Researcher: The target is a winged helix-turn-helix domain-containing protein from Planctomycetota, and the binder is an antibody Fv. How does the starting design sit?

Target: MTPNHRSNDPPTSAMAGRDMESSGLARMQRGRCLRAVIETPGLTAREIEDRTEVKAHKRLPELRQSGLVVNGPARVCRISGRRAMTWLPAKHATTSRGDCA

Starting design: VH: EVQLQESGPSLVKPSQTLSLTCSVTGDTSKVYRLSWIRKFPGNKLEYMGYINDEGDTYYHPSLKSRISITRDTSKNQYYLQLNSVTTEDTATYYCASLSRGVWGAGTTVTVSS VL: DIVLTQSPATLSVTPGDSVSLSCRASQSIYLDLHWYQQKSHESPRLLIKYASKRMSGIPSRFSGSGSGTDFTLSINSVETEDFGMYFCQQSRSMPFTFGGGTKLEIK

Backbone model:
């Protein structure tokens, strides 16, 4: 399956043969999450999702695996009222102009 | 797609308990945290507290000794009790899902002898 | 508690004017500032969340800006349905707090 490279297209529900074709969308979403973490350190995943409208529960572990964010102390989430881990920038993570990750 | 509506008495005597109900209809699965807010005469808004979908509560420190927020999940109803009211508790009371930006219509409660 | 100070208390304008409403926080709340409109006998209506994100269905003449401690709600070319109360609310720390409001009224 050729990648669907119509810019800004959401991923289709069929992931076979297309799991990497949505990498442009996922990269943009990771960029939004990273920016939120840098601008406002110590947010929970739900708080990041609420302000970015991105599925932060998927993107934040990817950013952690890439060394861009780390978990911080748990606290009560301001959206759900449930305790959740927070997210902090890694000590040298930055948001650069034109650079999403 | 979620609707909230407050109900309860409009007049309560000093020293009594104010009891209000918030009824939730529509897509109730998306109400993760239900908050109570009141608006005093003169347009001052006060966040009173919440109950979440696990039953955990938060109460404003100034109210903590006399407030109780509870729920009945089978009825999709949430309850506010405020004990030992005074005339200073006269306000319009709202329930809200703040993350969704959805508020009930409000119910005005006057505390007067 | 984080105090939100709104100014002016009252803003008298003619339809078609453009206006700005101020909200100042007693400490940094980053972007955790939200704007509501409340008309007489109605519940609050969320206009802007997180300083600048306009809610679905809110006319484009409403916009929000600011971060940290200073925030602005702008209404470009006020329409007759815009008159009423405007409140800011912070969600940075508990208890959540509201500003005292700005009344937008017809001149």

Modeller: The complexes are modelled, so every structure and binding outcome here is computed rather than measured. Numbering is sequential along each chain. Binder residues carry HC or LC, for heavy or light chain, and unprefixed residues are the target's.

The heavy chain holds the stretch from R78 to R82. HC R33 and HC N52 hydrogen-bond to the backbone of R78 and G81 respectively, HC S99 rests against I79, and HC D53 and HC E54 form salt bridges with R82. The light chain covers a helix, where LC K49 pairs with D50, LC D32 pairs with R51, and LC Y50 lies against both, hydrogen-bonding to D50.

Researcher: Is HC S99→W/LC Y50→M worth synthesizing for tighter binding?

Modeller: No, it is predicted to bind far worse. HC S99 touches I79 and LC Y50 holds the helix, but the variant has no reliable pose. Crowding by tryptophan or loss of the tyrosine could be responsible; this step cannot separate them.

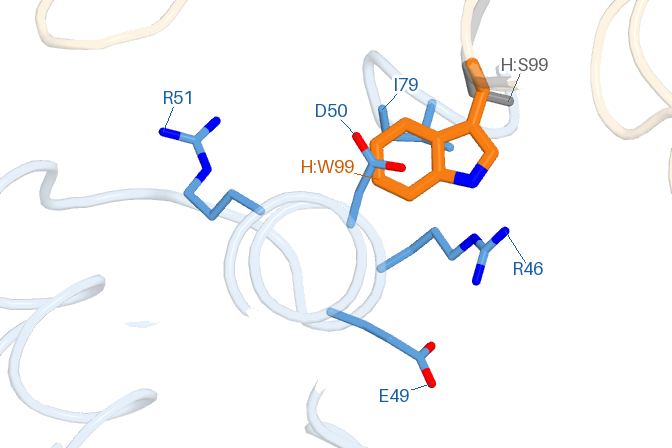
HC S99→W near R46, D50 and I79, with the variant laid onto the earlier pose, the old side chain gray, the new one orange and target residues blue. Here and below, any dashes link polar atoms that lie close in one sampled model; only those that persist from model to model count as bonds in the text.

Researcher: Where does LC Y50→H land relative to the best design so far?

Modeller: Far below it in the predictions, with no dependable pose. Histidine is shorter and probably cannot reproduce both tyrosine's hydrogen bond to D50 and its packing against R51.

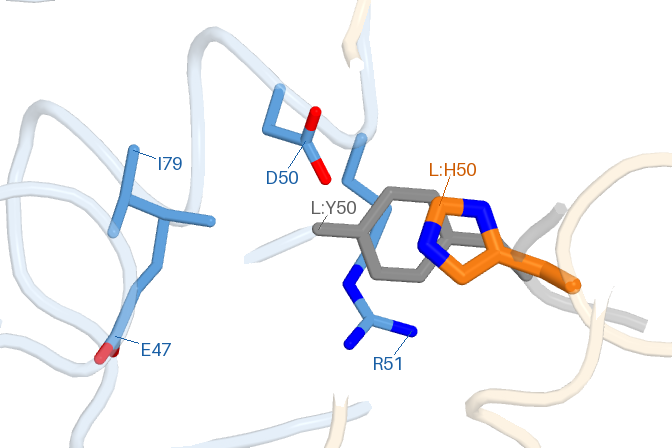
LC Y50→H with E47, D50, R51 and I79.

Researcher: Does HC R33→L bring stronger binding?

Modeller: Yes, much stronger predicted binding, making this the best design so far. Arginine's hydrogen bond to the R78 backbone gives way to leucine packing against I79 and S80. HC N52 gains a bond to the S80 backbone and LC L31 meets R51, though LC K53 loses its bond to the R51 backbone. An uncharged side chain plausibly suits a loop flanked by arginines.

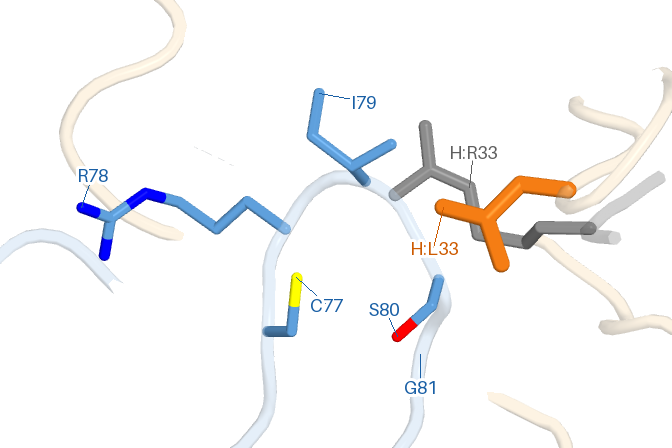
HC R33→L beside the stretch from C77 to G81.

Researcher: Is the effect of LC Y30→W on affinity positive, negative or null?

Modeller: Null, as computed. Tryptophan keeps tyrosine's contacts with T40 and P41 and adds A101. HC Y32 picks up R46 and I79, while LC R92 loses its bond to the P41 backbone. Either ring seems adequate, and tyrosine stays.

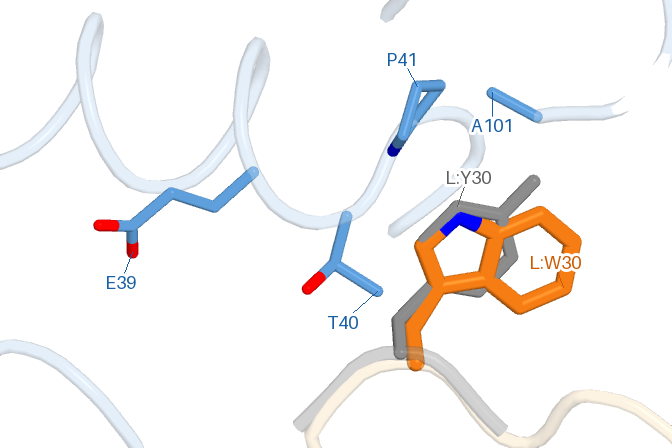
LC Y30→W with E39, T40, P41 and A101.

Researcher: Would HC E54→W be worth making?

Modeller: Probably not; predicted binding looks unchanged. Tryptophan still lies against R82, but the salt bridges from both HC E54 and HC D53 disappear. New packing by HC Y32 on R46 and I79 may compensate.

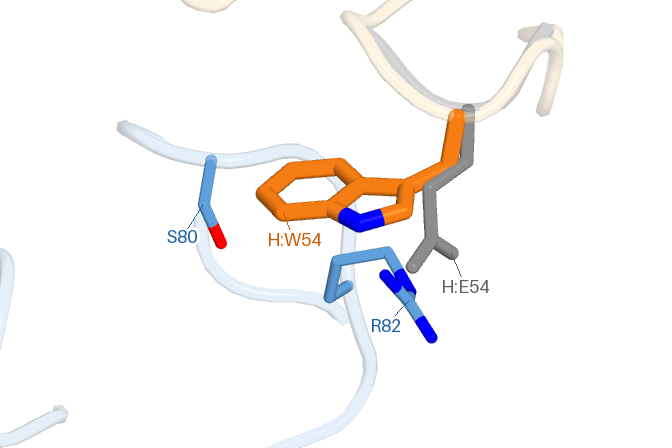
HC E54→W with S80 and R82.

Researcher: Where does LC Y50→R land?

Modeller: Far below the best design so far, by prediction. Arginine still touches R51 but brings a like charge beside it and gives up tyrosine's hold on D50. HC N52 also loses its S80 bond. As with histidine, tyrosine's combination of reach, ring and hydroxyl seems hard to replace.

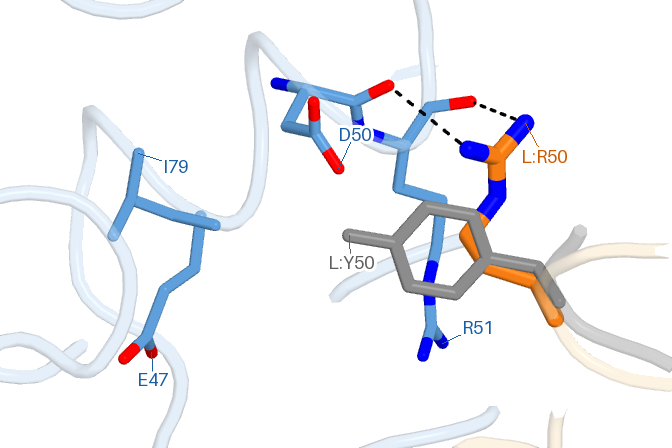
LC Y50→R with E47, D50, R51 and I79.

Researcher: Does HC L33→Y/LC K53→Y strengthen binding?

Modeller: No, predicted binding weakens sharply, and no trustworthy pose emerges. The replacements remove the leucine against I79 and S80 and a lysine that now forms a salt bridge with E53. Either added bulk or the lost charge pair could explain it.

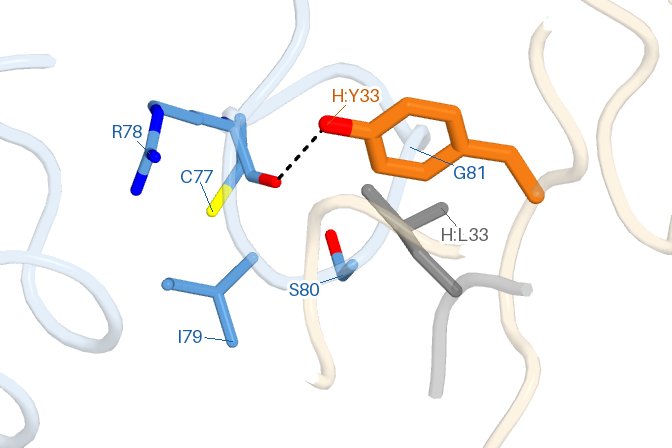
HC L33→Y beside the stretch from C77 to G81.

Researcher: What effect does HC Y32→F/LC L31→I have on affinity?

Modeller: Essentially none in the model. HC F32 settles against R46, which tyrosine only grazes, and LC I31 keeps leucine's contacts with E39 and R51. LC R92 loses its P41 bond. These conservative replacements are not kept.

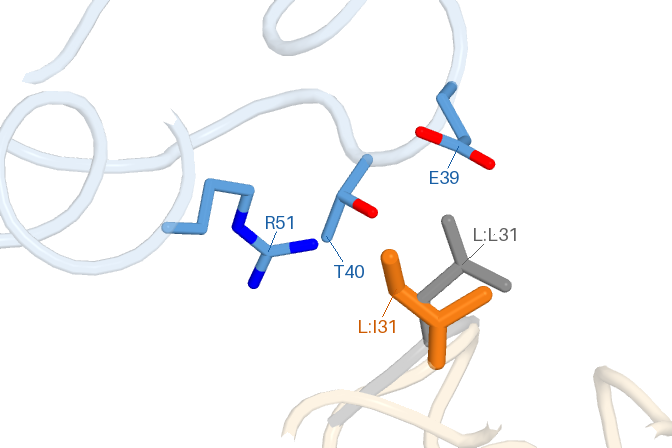
LC L31→I with E39, T40 and R51.

Researcher: Is HC L33→T worth synthesizing?

Modeller: Probably not, as binding is expected to stay about the same. Threonine keeps S80 but lets go of I79, while HC Y32 engages I79 and R46. Since a small polar residue also serves, the earlier gain may owe more to removing arginine than to leucine itself.

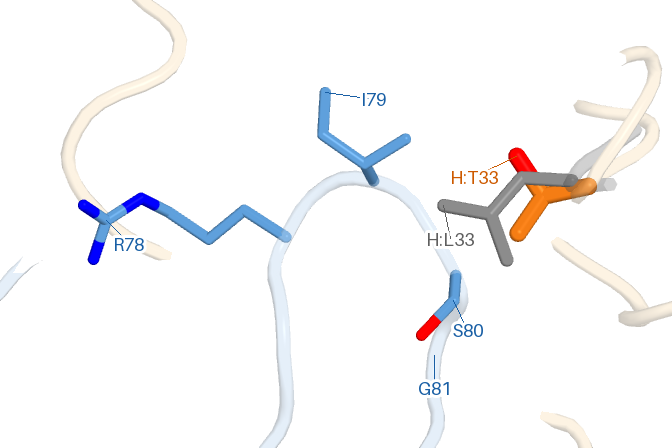
HC L33→T with R78, I79, S80 and G81.

Researcher: Where does LC R92→W land?

Modeller: Above the best design so far in the predictions, so it is carried forward. Arginine bonds to the P41 backbone but puts positive charge near R78. Tryptophan gives up the P41 bond, keeps the main-chain bond to R78, and packs against T40 and R78. Trading repulsion for packing is the likely benefit.

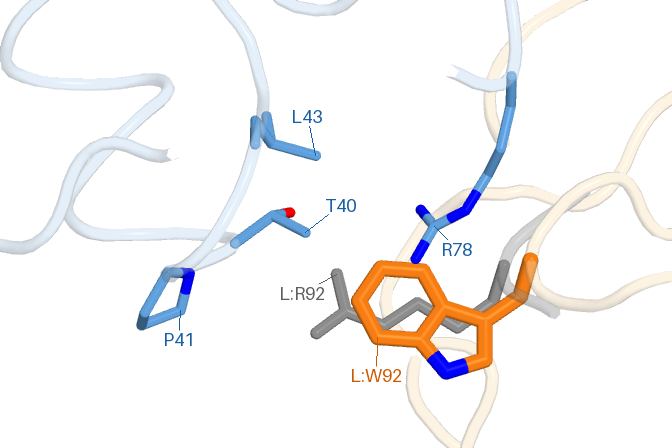
LC R92→W with T40, P41, L43 and R78.

Researcher: Does HC N52→L give stronger binding?

Modeller: No, modelled binding is much weaker, with no reliable pose. Asparagine hydrogen-bonds to the backbone of S80 and G81, which leucine's side chain cannot do despite its similar size.

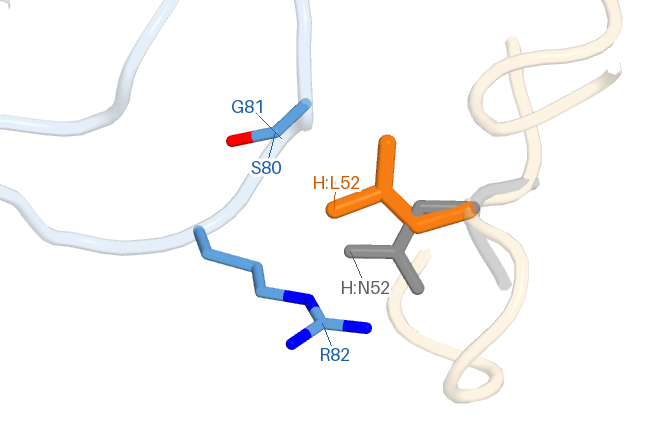
HC N52→L with S80, G81 and R82, the variant laid onto the earlier pose.

Researcher: Is the effect of HC D56→G positive, negative or null?

Modeller: Null, by prediction, so aspartate stays. It only brushes G81, and glycine makes no lasting contact. HC N52 loses its S80 bond, apparently at little cost.

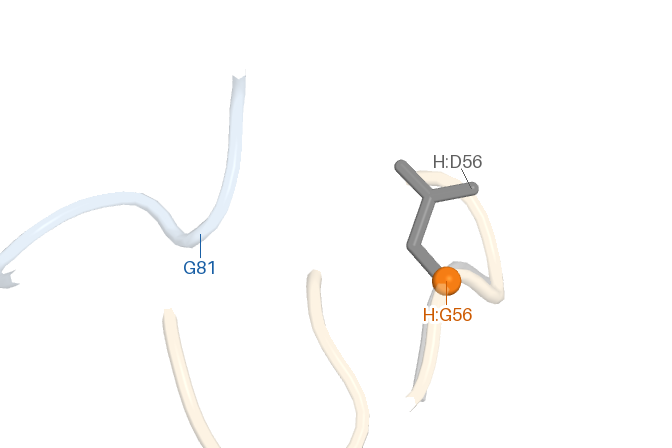
HC D56→G with G81.

Researcher: Is HC N52→D worth making?

Modeller: No, it is predicted to bind far worse and finds no convincing pose. Aspartate has asparagine's shape but lacks its amide hydrogen-bond donor. Together with leucine, this suggests that the bonding to the S80 and G81 backbone needs a donor.

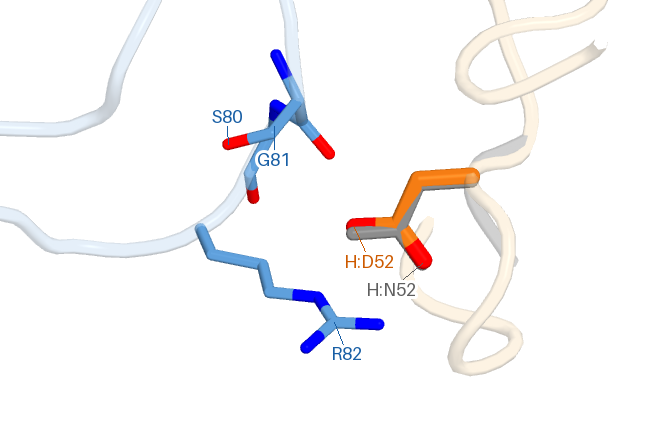
HC N52→D with S80, G81 and R82, the variant laid onto the earlier pose.

Researcher: Where does HC L33→I/LC S91→T land?

Modeller: On par with the best design so far, as computed, and it is not kept. Isoleucine retains S80 but not I79, while HC Y32 engages R46, I79 and S80. LC T91 makes a main-chain bond to R78, which serine hardly reaches. The contacts seem redistributed without net benefit.

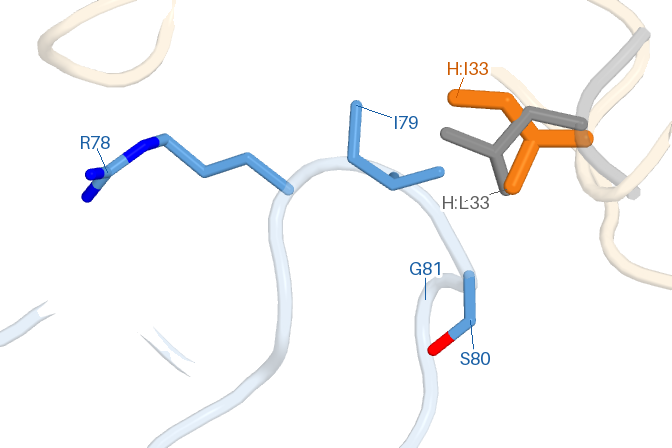
HC L33→I with R78, I79, S80 and G81.

Researcher: Does HC L33→F/LC Y30→K bring stronger binding?

Modeller: No, predicted binding drops steeply. Phenylalanine adds R78 to leucine's contacts, but lysine only skims T40, where tyrosine packs against T40 and P41. HC N52 also loses its S80 bond. Both variants with a ring at HC 33 fare badly, but each carries another replacement, so blame remains uncertain.

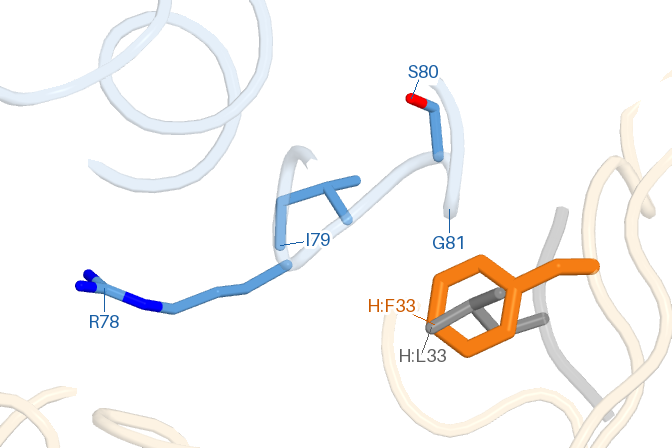
HC L33→F with R78, I79, S80 and G81.

Researcher: What is the effect of LC F96→Y on affinity?

Modeller: Negative in the model. Phenylalanine scarcely meets R78, whereas tyrosine hydrogen-bonds to its backbone. The contacts do not explain the decline.

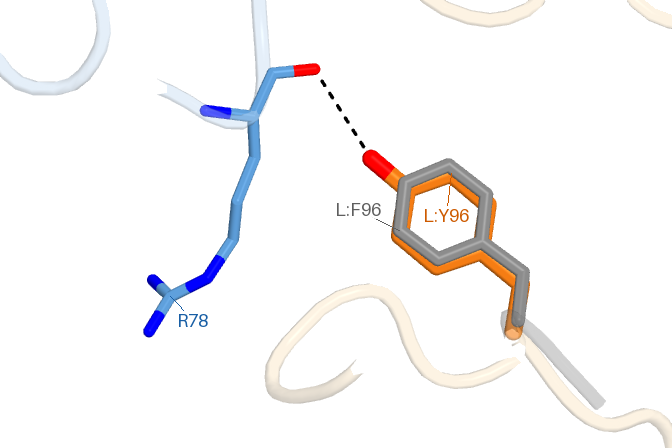
LC F96→Y with R78.

Researcher: Is LC L31→F/LC D32→N worth synthesizing?

Modeller: Yes, likely worth it: predicted binding improves, and both replacements are kept. LC F31 extends leucine's contact with E39 to T40 and P41. LC N32 trades aspartate's salt bridges with R51 and R78 for hydrogen bonds to R75 and the G42 backbone. The pose shifts, moving HC L33 from I79 and S80 onto R78 and G81, while HC Y32 meets I79 and HC Y50 leaves G81. The new seating may fit better, but neither replacement can be credited alone.

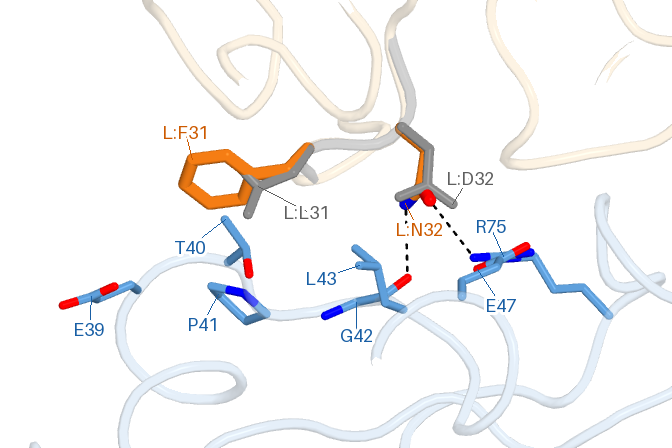
LC L31→F/LC D32→N with E39, T40, P41, G42 and R75, the old binder laid onto the new pose.

Researcher: Which design comes out best overall?

Modeller: The one combining HC R33→L with LC L31→F/LC D32→N/LC R92→W. It is predicted to bind far better than the start, with a confidently modelled interface.

Final design: VH: EVQLQESGPSLVKPSQTLSLTCSVTGDTSKVYLLSWIRKFPGNKLEYMGYINDEGDTYYHPSLKSRISITRDTSKNQYYLQLNSVTTEDTATYYCASLSRGVWGAGTTVTVSS VL: DIVLTQSPATLSVTPGDSVSLSCRASQSIYFNLHWYQQKSHESPRLLIKYASKRMSGIPSRFSGSGSGTDFTLSINSVETEDFGMYFCQQSWSMPFTFGGGTKLEIK

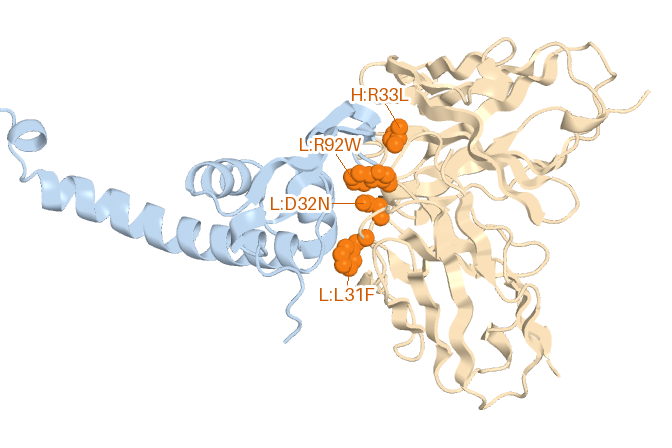
The whole final complex, with the target pale blue, the binder pale orange and side chains that differ from the start as orange spheres.

Researcher: What does this target want from a binder?

Modeller: The predictions favor tyrosine at LC 50, which in the final pose spans L43, E47, D50, R51 and R78, and asparagine at HC 52, bonding to the G81 backbone. They favor a compact, uncharged residue at HC 33 and tryptophan at LC 92, now against G42, P73, R75 and T86. Rings at LC 30 and LC 31 cover the loop around P41, with LC N32 bonding alongside. The acidic pair facing R82 looks more negotiable.

They disfavor arginine at HC 33, LC 50 and LC 92, all near target arginines, along with losing the amide at HC 52, adding a hydroxyl at LC 96 and, less certainly, placing a ring at HC 33. An extra hydrogen bond alone does not guarantee better predicted binding.